The target is the nickel uptake substrate-specific transmembrane region from Planctomycetota.

Target sequence: MATQFFFWRACRRPAGLLLFLCVAGCSSSDPDAKLNRPSRVPVSGVVTFKGRPIADADVTFMNETANTTGTGRTDSEGQFALTTFRDLDGAVPGDQKVAIRRVDVVNKTPEDVDVSAGGVAVPPEIHWIVPEKYSDLRKSGLTASVTEAGPNHFEFALK

Starting minibinder: SEIEKLIELLKRKIKEAEEQGNEKRVRKLKKILRKVEKNPENVRIPRRNGYRLFWLFDKEDMAFKPHVAVRKDGALFIIQ

Here is the predicted structure of the unmutated complex.
């Protein structure tokens, strides 16, 4: 998830109650319009690897034309939904290059090592659960066409 | 935010490496810090087995690459 979007959502709308006197005008204060943010449509999908759903994979959709990135993370059933700016708003319509990342971290520090007592931790190993090529937007071979009309639900069966 | 926390952690680890005279580590950490500060929206932080992995987007390769792993106890490893 883009950290910048979380910060923006947290800072949104502190005192709108004083401004609701302008019934029609309250919608003109839309933060997305003031930030020139393009329209988004909902996007969801599922990721499998070798026929199995894969949890905790990071999914990236890049719309190069709009210069926007939607991201999501798969759940225990391999399902994801995208956020580009806020609140699972999806992605900007258009062609997307897609990348999917899932690694495991193998702890190599012995259990009896206590770093707080002066022990020395050993670097972990990073093992690619989903092949590294899928993390590369140009080499993944993964694409999606996001449309205004929808439905925008995509299935990625990784080998 | 987690990105702000990463920036503060990197600054602290840079200071620690400077105090230890570890110039190679200082140079590597400063390089990572600059990448994070330049494009904070391009950092991803999945958690795995008690580690936080910091993935930075490399525009030249069009790929996220793992740069840092941080243990629960605060030990920081440069992965490259």
């Amino acid at each position: 998830m883009a950290t910048q979007f979380f910060f923006w959502r947290a800072c949104r709308r502190p005192a709108g109650l004083l401004l609701f006197l302008c019934v029609a005008g309250c919608s003109s204060s839309d933060p997305d319009a003031k930030l020139n943010r393009p329209s988004r449509v909902p996007v969801s999908g599922v990721v499998t690897f070798k026929g199995r759903p894969i949890a905790d994979a990071d999914v990236t959709f890049m719309n190069e034309t709009a210069n926007t990135t939607g991201t999501g993370r798969t759940d225990s059933e391999g399902q994801f939904a995208l956020t580009t700016f806020r609140d699972l708003d999806g992605a900007v319509p258009g062609d997307q290059k897609v990348a999917i990342r899932r690694v495991d971290v193998v702890n190599k520090t012995p259990e009896d090592v206590d770093v707080s007592a002066g022990g020395v931790a050993v670097p972990p190993e990073i093992h690619w659960i989903v092949p590294e090529k899928y993390s590369d937007l140009r080499k993944s071979g993964l694409t999606a066409s996001v449309t205004e009309a929808g439905p925008n639900h995509f299935e990625f069966a990784l080998k | 935010s987690e990105i702000e926390k990463l920036i503060e952690l990197l600054k602290r680890k840079i200071k620690e490496a400077e105090e230890q005279g570890n110039e190679k580590r200082v140079r590597k950490l400063k390089k990572i810090l600059r990448k994070v500060e330049k494009n904070p929206e391009n950092v991803r932080i999945p958690r795995r087995n008690g580690y936080r992995l910091f993935w930075l987007f490399d525009k030249e390769d069009m790929a996220f690459k793992p740069h840092v792993a941080v243990r629960k106890d605060g030990a920081l490893f440069i992965i490259q």

All structures and binding outcomes here are computed predictions, not measurements.

Step 1. The binder's Tyr51 lies against the target's Val105, Asn107 and Pro124 and hydrogen-bonds to Asn107. How would changing tyrosine 51 to asparagine affect engagement?

Result: Predicted engagement is far weaker, so the starting design remains the reference, the best so far and the base for the next change. Asn51 reaches only the target's Val105, probably being too short to replace the ring.

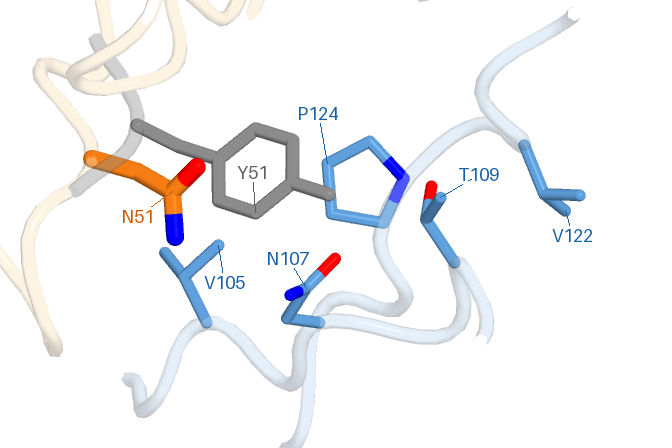
Tyrosine 51 to asparagine, with the old side chain grey, the new one orange, and target residues including Val105, Asn107 and Pro124 blue. Only one of the repeated predictions is pictured each time, with dashes for its possible hydrogen bonds; some don't hold up in repeat predictions, and the text doesn't count them.

Step 2. The binder's Ile3 has no steady target contact, and Ala63 rests on the target's Asp136. How would it fare with isoleucine 3 to phenylalanine, tyrosine 51 to valine and alanine 63 to arginine?

Result: It is predicted to fare worse than the reference. Val51 keeps only the target's Val105, and Arg63 grazes the target's Ser135 and Asp136. The lost ring is a plausible cause, though not isolated.

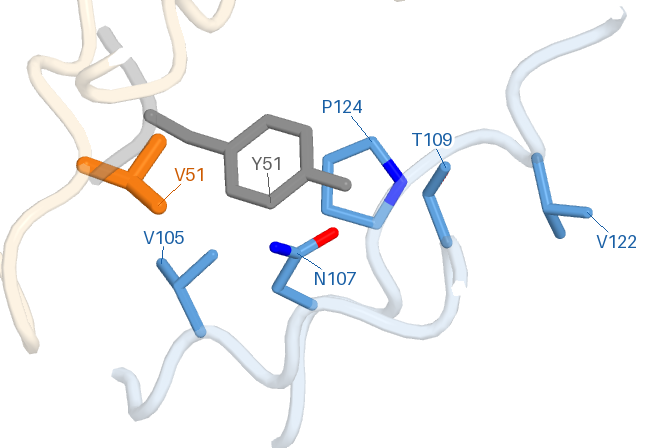
Tyrosine 51 to valine, beside target Val105, Asn107 and Pro124.

Step 3. The binder's Arg71 meets the target's Thr109 and Ala121, while Phe77 covers the target's Ala121 through Pro124. Would you expect alanine 63 to threonine, arginine 71 to tyrosine and phenylalanine 77 to leucine to destabilise the complex?

Result: Yes, the predicted loss is large. The binder cannot be placed reliably, so no contacts explain it.

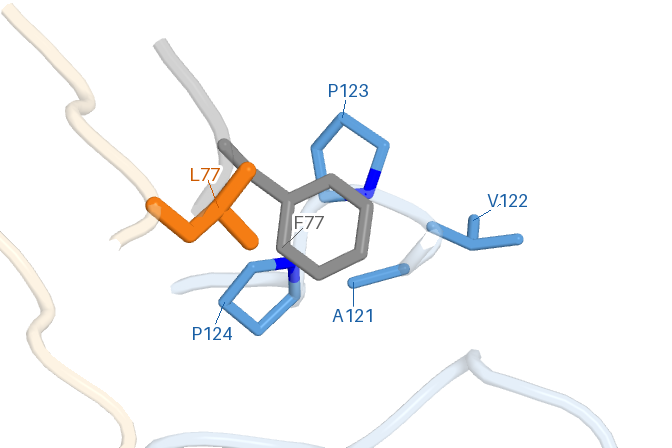
Phenylalanine 77 to leucine, beside target Ala121 through Pro124.

Step 4. The binder's Pro46, in the first strand, only brushes the target's Asp58. What would proline 46 to glutamate do to engagement?

Result: Predicted engagement strengthens, and this becomes the reference. Glu46 forms a salt bridge with the target's Arg101, which apparently outweighs the like charge of nearby Asp58.

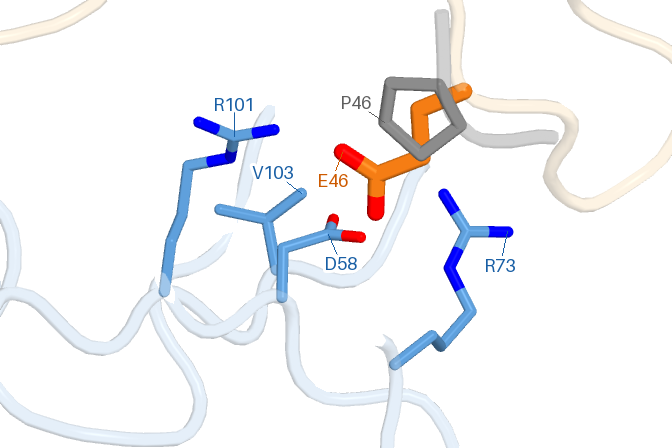
Proline 46 to glutamate, beside target Asp58 and Arg101.

Step 5. The binder's Arg48 hydrogen-bonds to the target backbone at Asp56 and Val103. Its Ala63 now skims the target's Ser135 and Asp136, and its Arg71 hydrogen-bonds to the target's Thr109. How would arginine 48 to leucine, alanine 63 to asparagine and arginine 71 to lysine compare with the reference?

Result: The prediction is worse. Leu48 lies along the target's Val103 through Val105, while Asn63 and Lys71 make only glancing contact. The lost side-chain hydrogen bonds may be responsible.

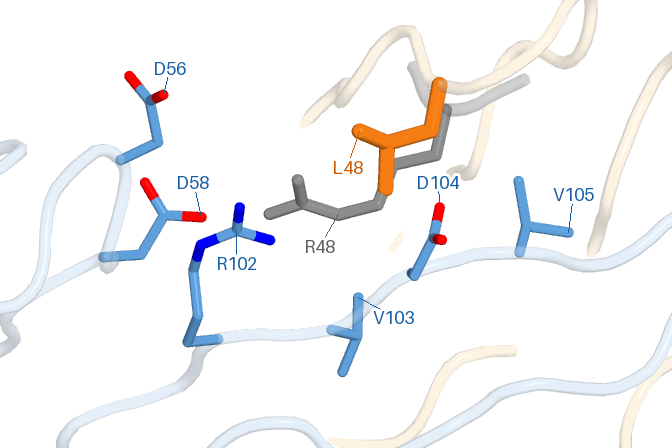
Arginine 48 to leucine, beside target Asp56, Val103 and Val105.

Step 6. The binder's Glu46 pairs with the target's Arg101, which its Phe64 grazes, and its Asn49 hydrogen-bonds to the target backbone at Val105. Would glutamate 46 to glutamine, asparagine 49 to phenylalanine and phenylalanine 64 to histidine destabilise the complex?

Result: Yes, modelled stability falls sharply. Gln46 hydrogen-bonds to the target's Asp58, and Phe49 and His64 also find contacts, but these seem not to repay the lost salt bridge and backbone bond.

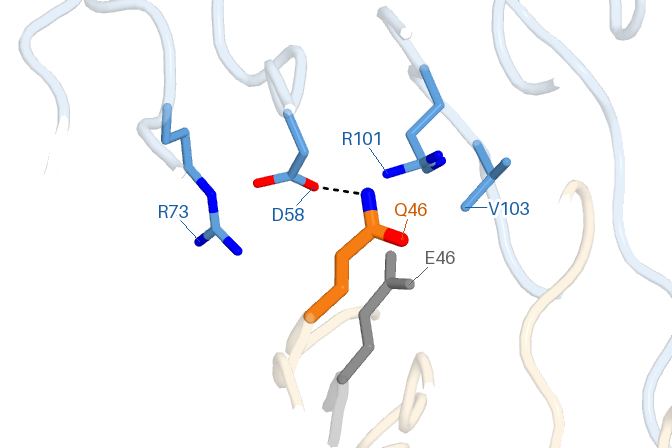
Glutamate 46 to glutamine, beside target Asp58 and Arg101.

Step 7. The binder's helical Val26 has no steady target contact. In its loops, Asp61 brushes the target's Asp136, and Ile79 the target's Pro124 and Ile126. How would valine 26 to alanine, aspartate 61 to lysine and isoleucine 79 to methionine alter engagement?

Result: Predicted engagement strengthens, and all three join the reference. Met79 settles onto the target's Pro124 and Ile126, and the Lys61 backbone hydrogen-bonds to the target's Arg138. Methionine's reach may help, as may removing a negative charge near the target's Asp136, but neither is tested alone.

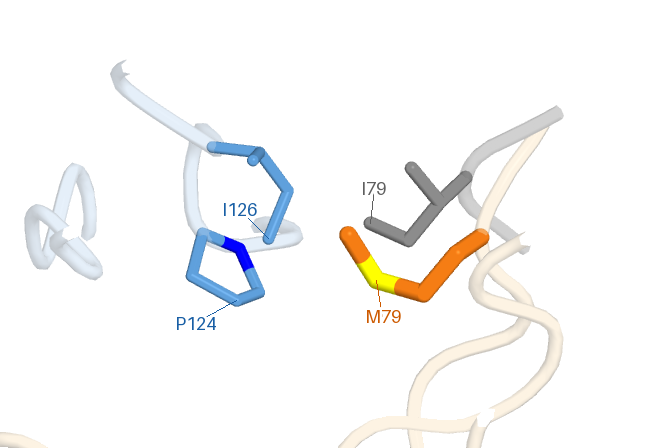
Isoleucine 79 to methionine, beside target Pro124 and Ile126.

Step 8. The binder's Lys31 and Pro66 lack steady target contacts, and Phe77 still covers the target's Ala121 through Pro124. How would it fare with lysine 31 to glutamate, proline 66 to leucine and phenylalanine 77 to isoleucine?

Result: It is predicted to fare better and becomes the reference. Leu66, in the third strand, reaches the target's Ile126, Ile77 keeps the old contacts except the target's Val122, and Glu31 makes none. The binder's Arg44 also gains a salt bridge to the target's Asp58. Added nonpolar contact plausibly contributes.

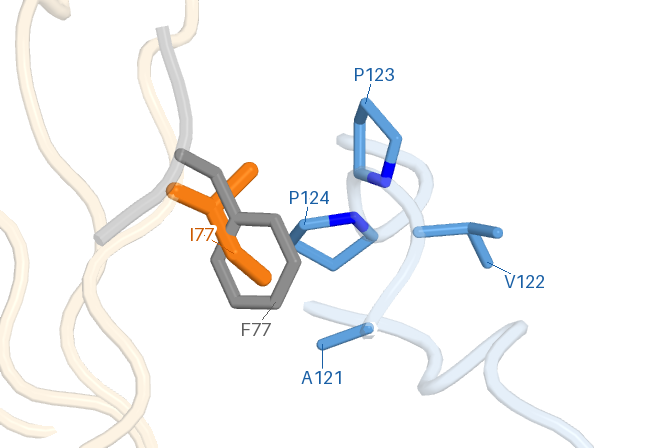
Phenylalanine 77 to isoleucine, beside target Ala121 through Pro124.

Step 9. The binder's Glu46 bridges to the target's Arg101, Lys59 grazes the target's Asn67, and the Glu60 backbone bonds to the target's Arg138. Would glutamate 46 to lysine, lysine 59 to tyrosine and glutamate 60 to aspartate destabilise the complex?

Result: Yes, predicted stability drops greatly. Lys46 pairs with the target's Asp58, Arg44 loses that partner, and Tyr59 and Asp60 make only faint contact. Trading two salt bridges for one may be part of the cost.

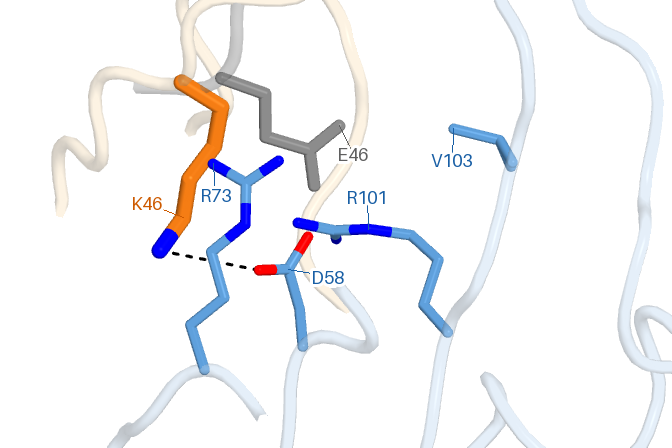
Glutamate 46 to lysine, beside target Asp58, Arg73 and Arg101.

Step 10. The binder's Arg44 bonds to the target's Asp58 and Thr71. Its Met62 nestles among the target's Met62, Glu64, Leu137 and Arg138, and its Ile77 against the target's Ala121, Pro123 and Pro124. How would arginine 44 to methionine, methionine 62 to leucine and isoleucine 77 to glutamine affect engagement?

Result: Predicted engagement is far weaker. The binder sits differently, with Met44 on the target's Pro124, Leu62 without steady contact and Gln77 brushing the target's Ser116. Disturbing three contact points together probably undoes the original fit.

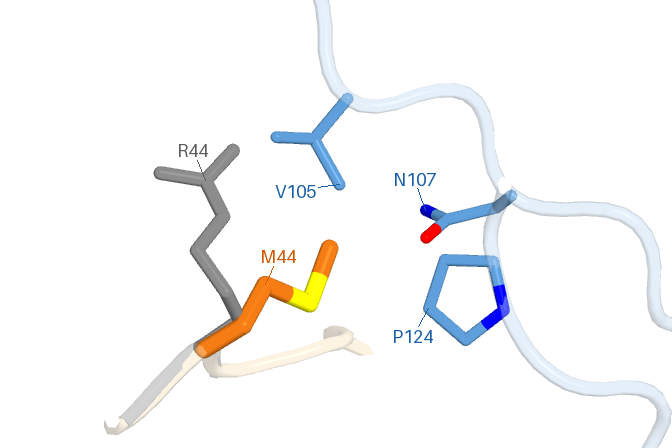
Arginine 44 to methionine, with the old binder laid onto the new pose, beside target Val105, Asn107 and Pro124.

Step 11. The binder's Leu53, in the second strand, leans on the target's Val105. How would leucine 53 to alanine compare with the reference?

Result: The prediction is far worse. Ala53 scarcely reaches that valine, suggesting that this spot needs nonpolar bulk.

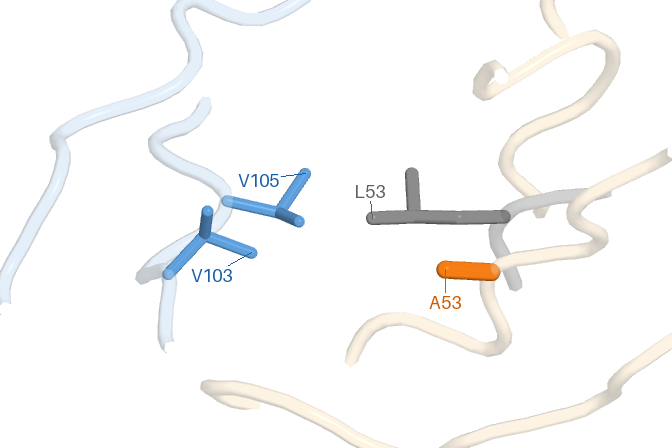
Leucine 53 to alanine, beside target Val103 and Val105.

Step 12. The binder's Leu66 rests on the target's Ile126. Would reverting leucine 66 to proline destabilise the complex?

Result: Yes, the modelled complex is less stable. Pro66 loses the contact, which supports a contribution from leucine in step 8.

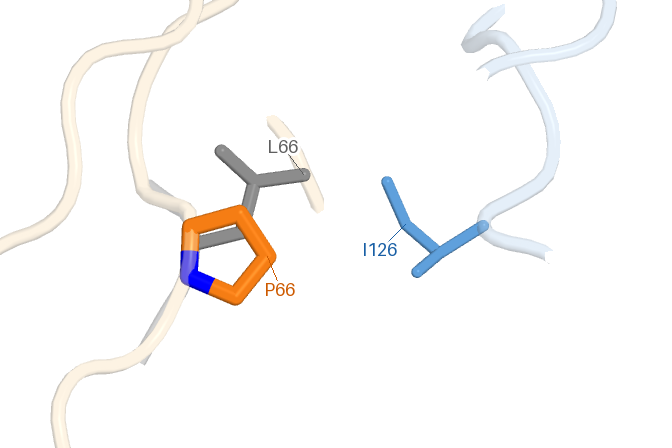
Leucine 66 to proline, beside target Ile126.

Step 13. At that same contact, how would leucine 66 to tyrosine affect engagement?

Result: Predicted engagement weakens greatly. Tyr66 still meets the target's Ile126, but the binder's Arg44 loses its bonds to the target's Asp58 and Thr71. The larger ring may nudge the binder out of position.

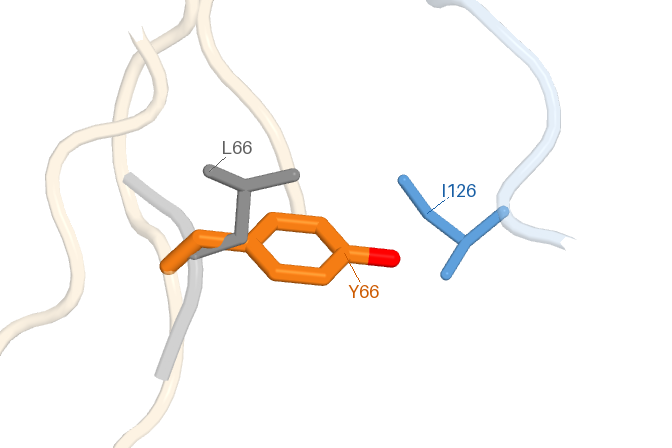
Leucine 66 to tyrosine, beside target Ile126.

Step 14. The binder's Ala75, in the fourth strand, touches the target's Val115. How would it fare with alanine 75 to valine?

Result: It is predicted to be about on par, and the reference stays. Val75 only skims the target's Val115 and Ala121, so the extra bulk seems to add nothing.

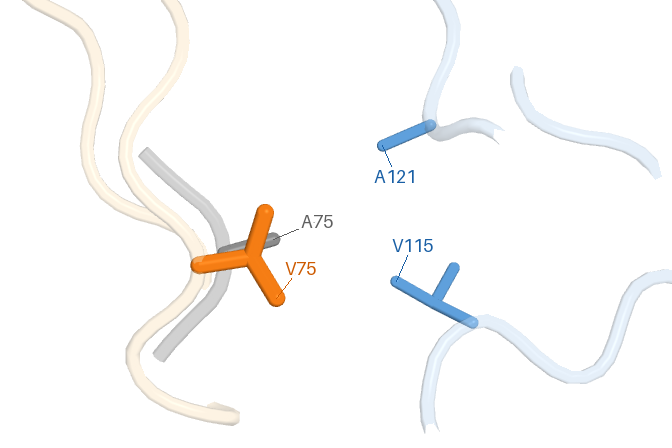
Alanine 75 to valine, beside target Val115 and Ala121.

Step 15. The binder's Trp55 lies on the target's Arg101, Val103 and Trp128, Ala75 on the target's Val115, and Met79 on the target's Pro123, Pro124 and Ile126. Would tryptophan 55 to serine, alanine 75 to methionine and methionine 79 to phenylalanine destabilise the complex?

Result: Yes, severely, according to the prediction, which finds no dependable arrangement. Losing the broad tryptophan ring is a reasonable suspect, but the changes cannot be separated.

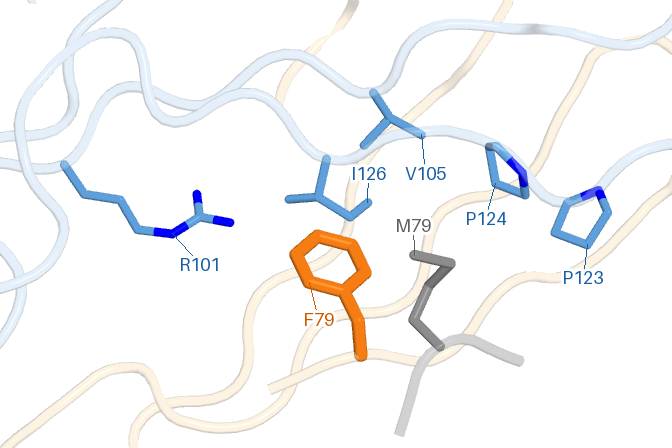
Methionine 79 to phenylalanine, beside target Pro123, Pro124 and Ile126.

Step 16. The binder's Tyr51 still hydrogen-bonds to the target's Asn107, Lys59 grazes the target's Asn67, and Ile77 meets the target's Ala121, Pro123 and Pro124. How would tyrosine 51 to phenylalanine, lysine 59 to asparagine and isoleucine 77 to valine alter engagement?

Result: Predicted engagement weakens. Phe51 keeps the ring contacts without the hydrogen bond, Asn59 has no steady partner, and Val77 retains only the target's Pro123. Both the missing hydroxyl and the reduced packing could matter.

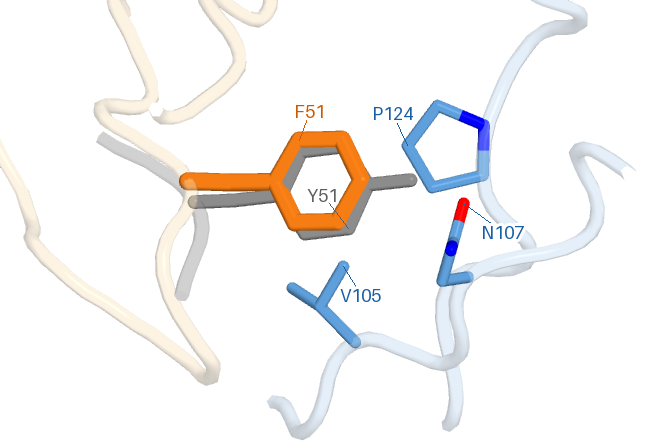
Tyrosine 51 to phenylalanine, beside target Val105, Asn107 and Pro124.

Step 17. The binder's Arg44, Glu46 and Leu53 engage the target's Asp58, Arg101 and Val105, respectively. How would it fare with arginine 44 to tyrosine, glutamate 46 to aspartate and leucine 53 to asparagine?

Result: It is predicted to fare far worse. The binder shifts, putting Tyr44 on the target's Val105, Asn107 and Pro124, Asp46 on that same asparagine, and Asn53 near the target's Val115. The lost salt bridges and nonpolar contact may have set its orientation.

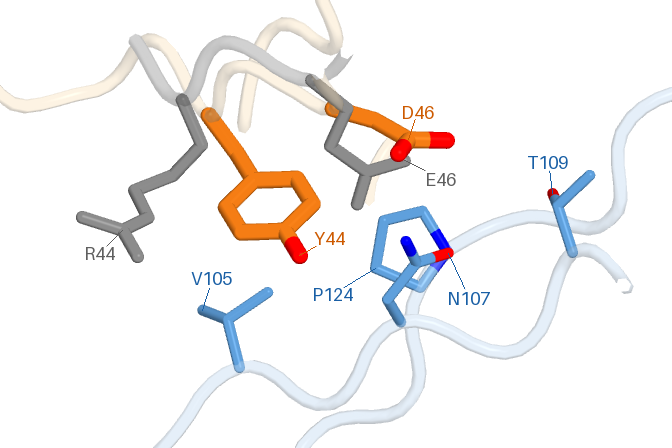
Arginine 44 to tyrosine and glutamate 46 to aspartate, with the old binder laid onto the new pose, beside target Val105, Asn107 and Pro124.

Step 18. The binder's Tyr51 spans the target's Val105, Asn107 and Pro124. Would tyrosine 51 to glutamine destabilise the complex?

Result: Yes, the predicted loss is large. Gln51 hydrogen-bonds to the target backbone at Val105, which apparently cannot replace tyrosine's packing and its own hydrogen bond.

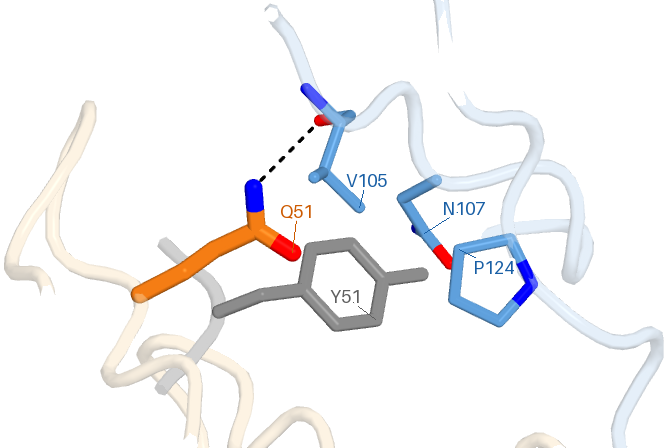
Tyrosine 51 to glutamine, beside target Val105, Asn107 and Pro124.

The best design is the one from step 8, which also carries the changes of steps 4 and 7. It is predicted to be far better than the start, with a confidently modelled interface.

Final sequence: SEIEKLIELLKRKIKEAEEQGNEKRARKLKEILRKVEKNPENVRIERRNGYRLFWLFDKEKMAFKLHVAVRKDGALIIMQ

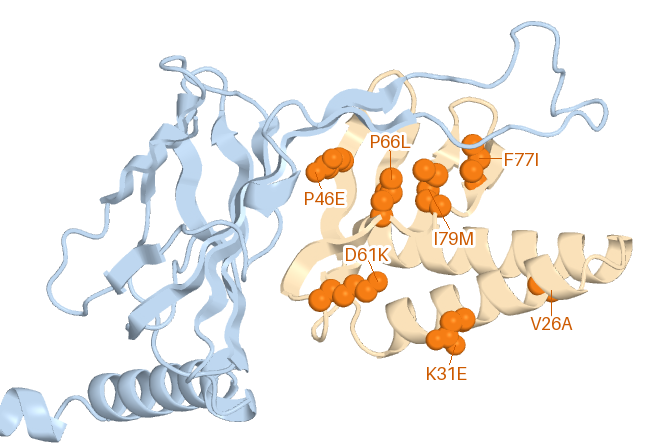
The final complex, with the target pale blue, the binder pale orange and the side chains that differ from the start as orange spheres.

The predictions favour a binder that covers the target's nonpolar patches with well-fitted side chains. Single changes give the clearest evidence: tyrosine at binder position 51 against the target's Val105, Asn107 and Pro124, leucine at 53 on the target's Val105, and leucine at 66 on the target's Ile126. They also favour glutamate at 46, facing the target's Arg101.

Support is less direct for the binder's Arg44 as a partner for the target's Asp58, for its Arg48 and Asn49 bonding to the target backbone, and for nonpolar packing by its Trp55, Met62, Ile77 and Met79. Position 75 accepts alanine or valine. The predictions argue against removing the ring at 51, shrinking 53, placing proline or tyrosine at 66, and combinations that break the salt bridges at 44 and 46.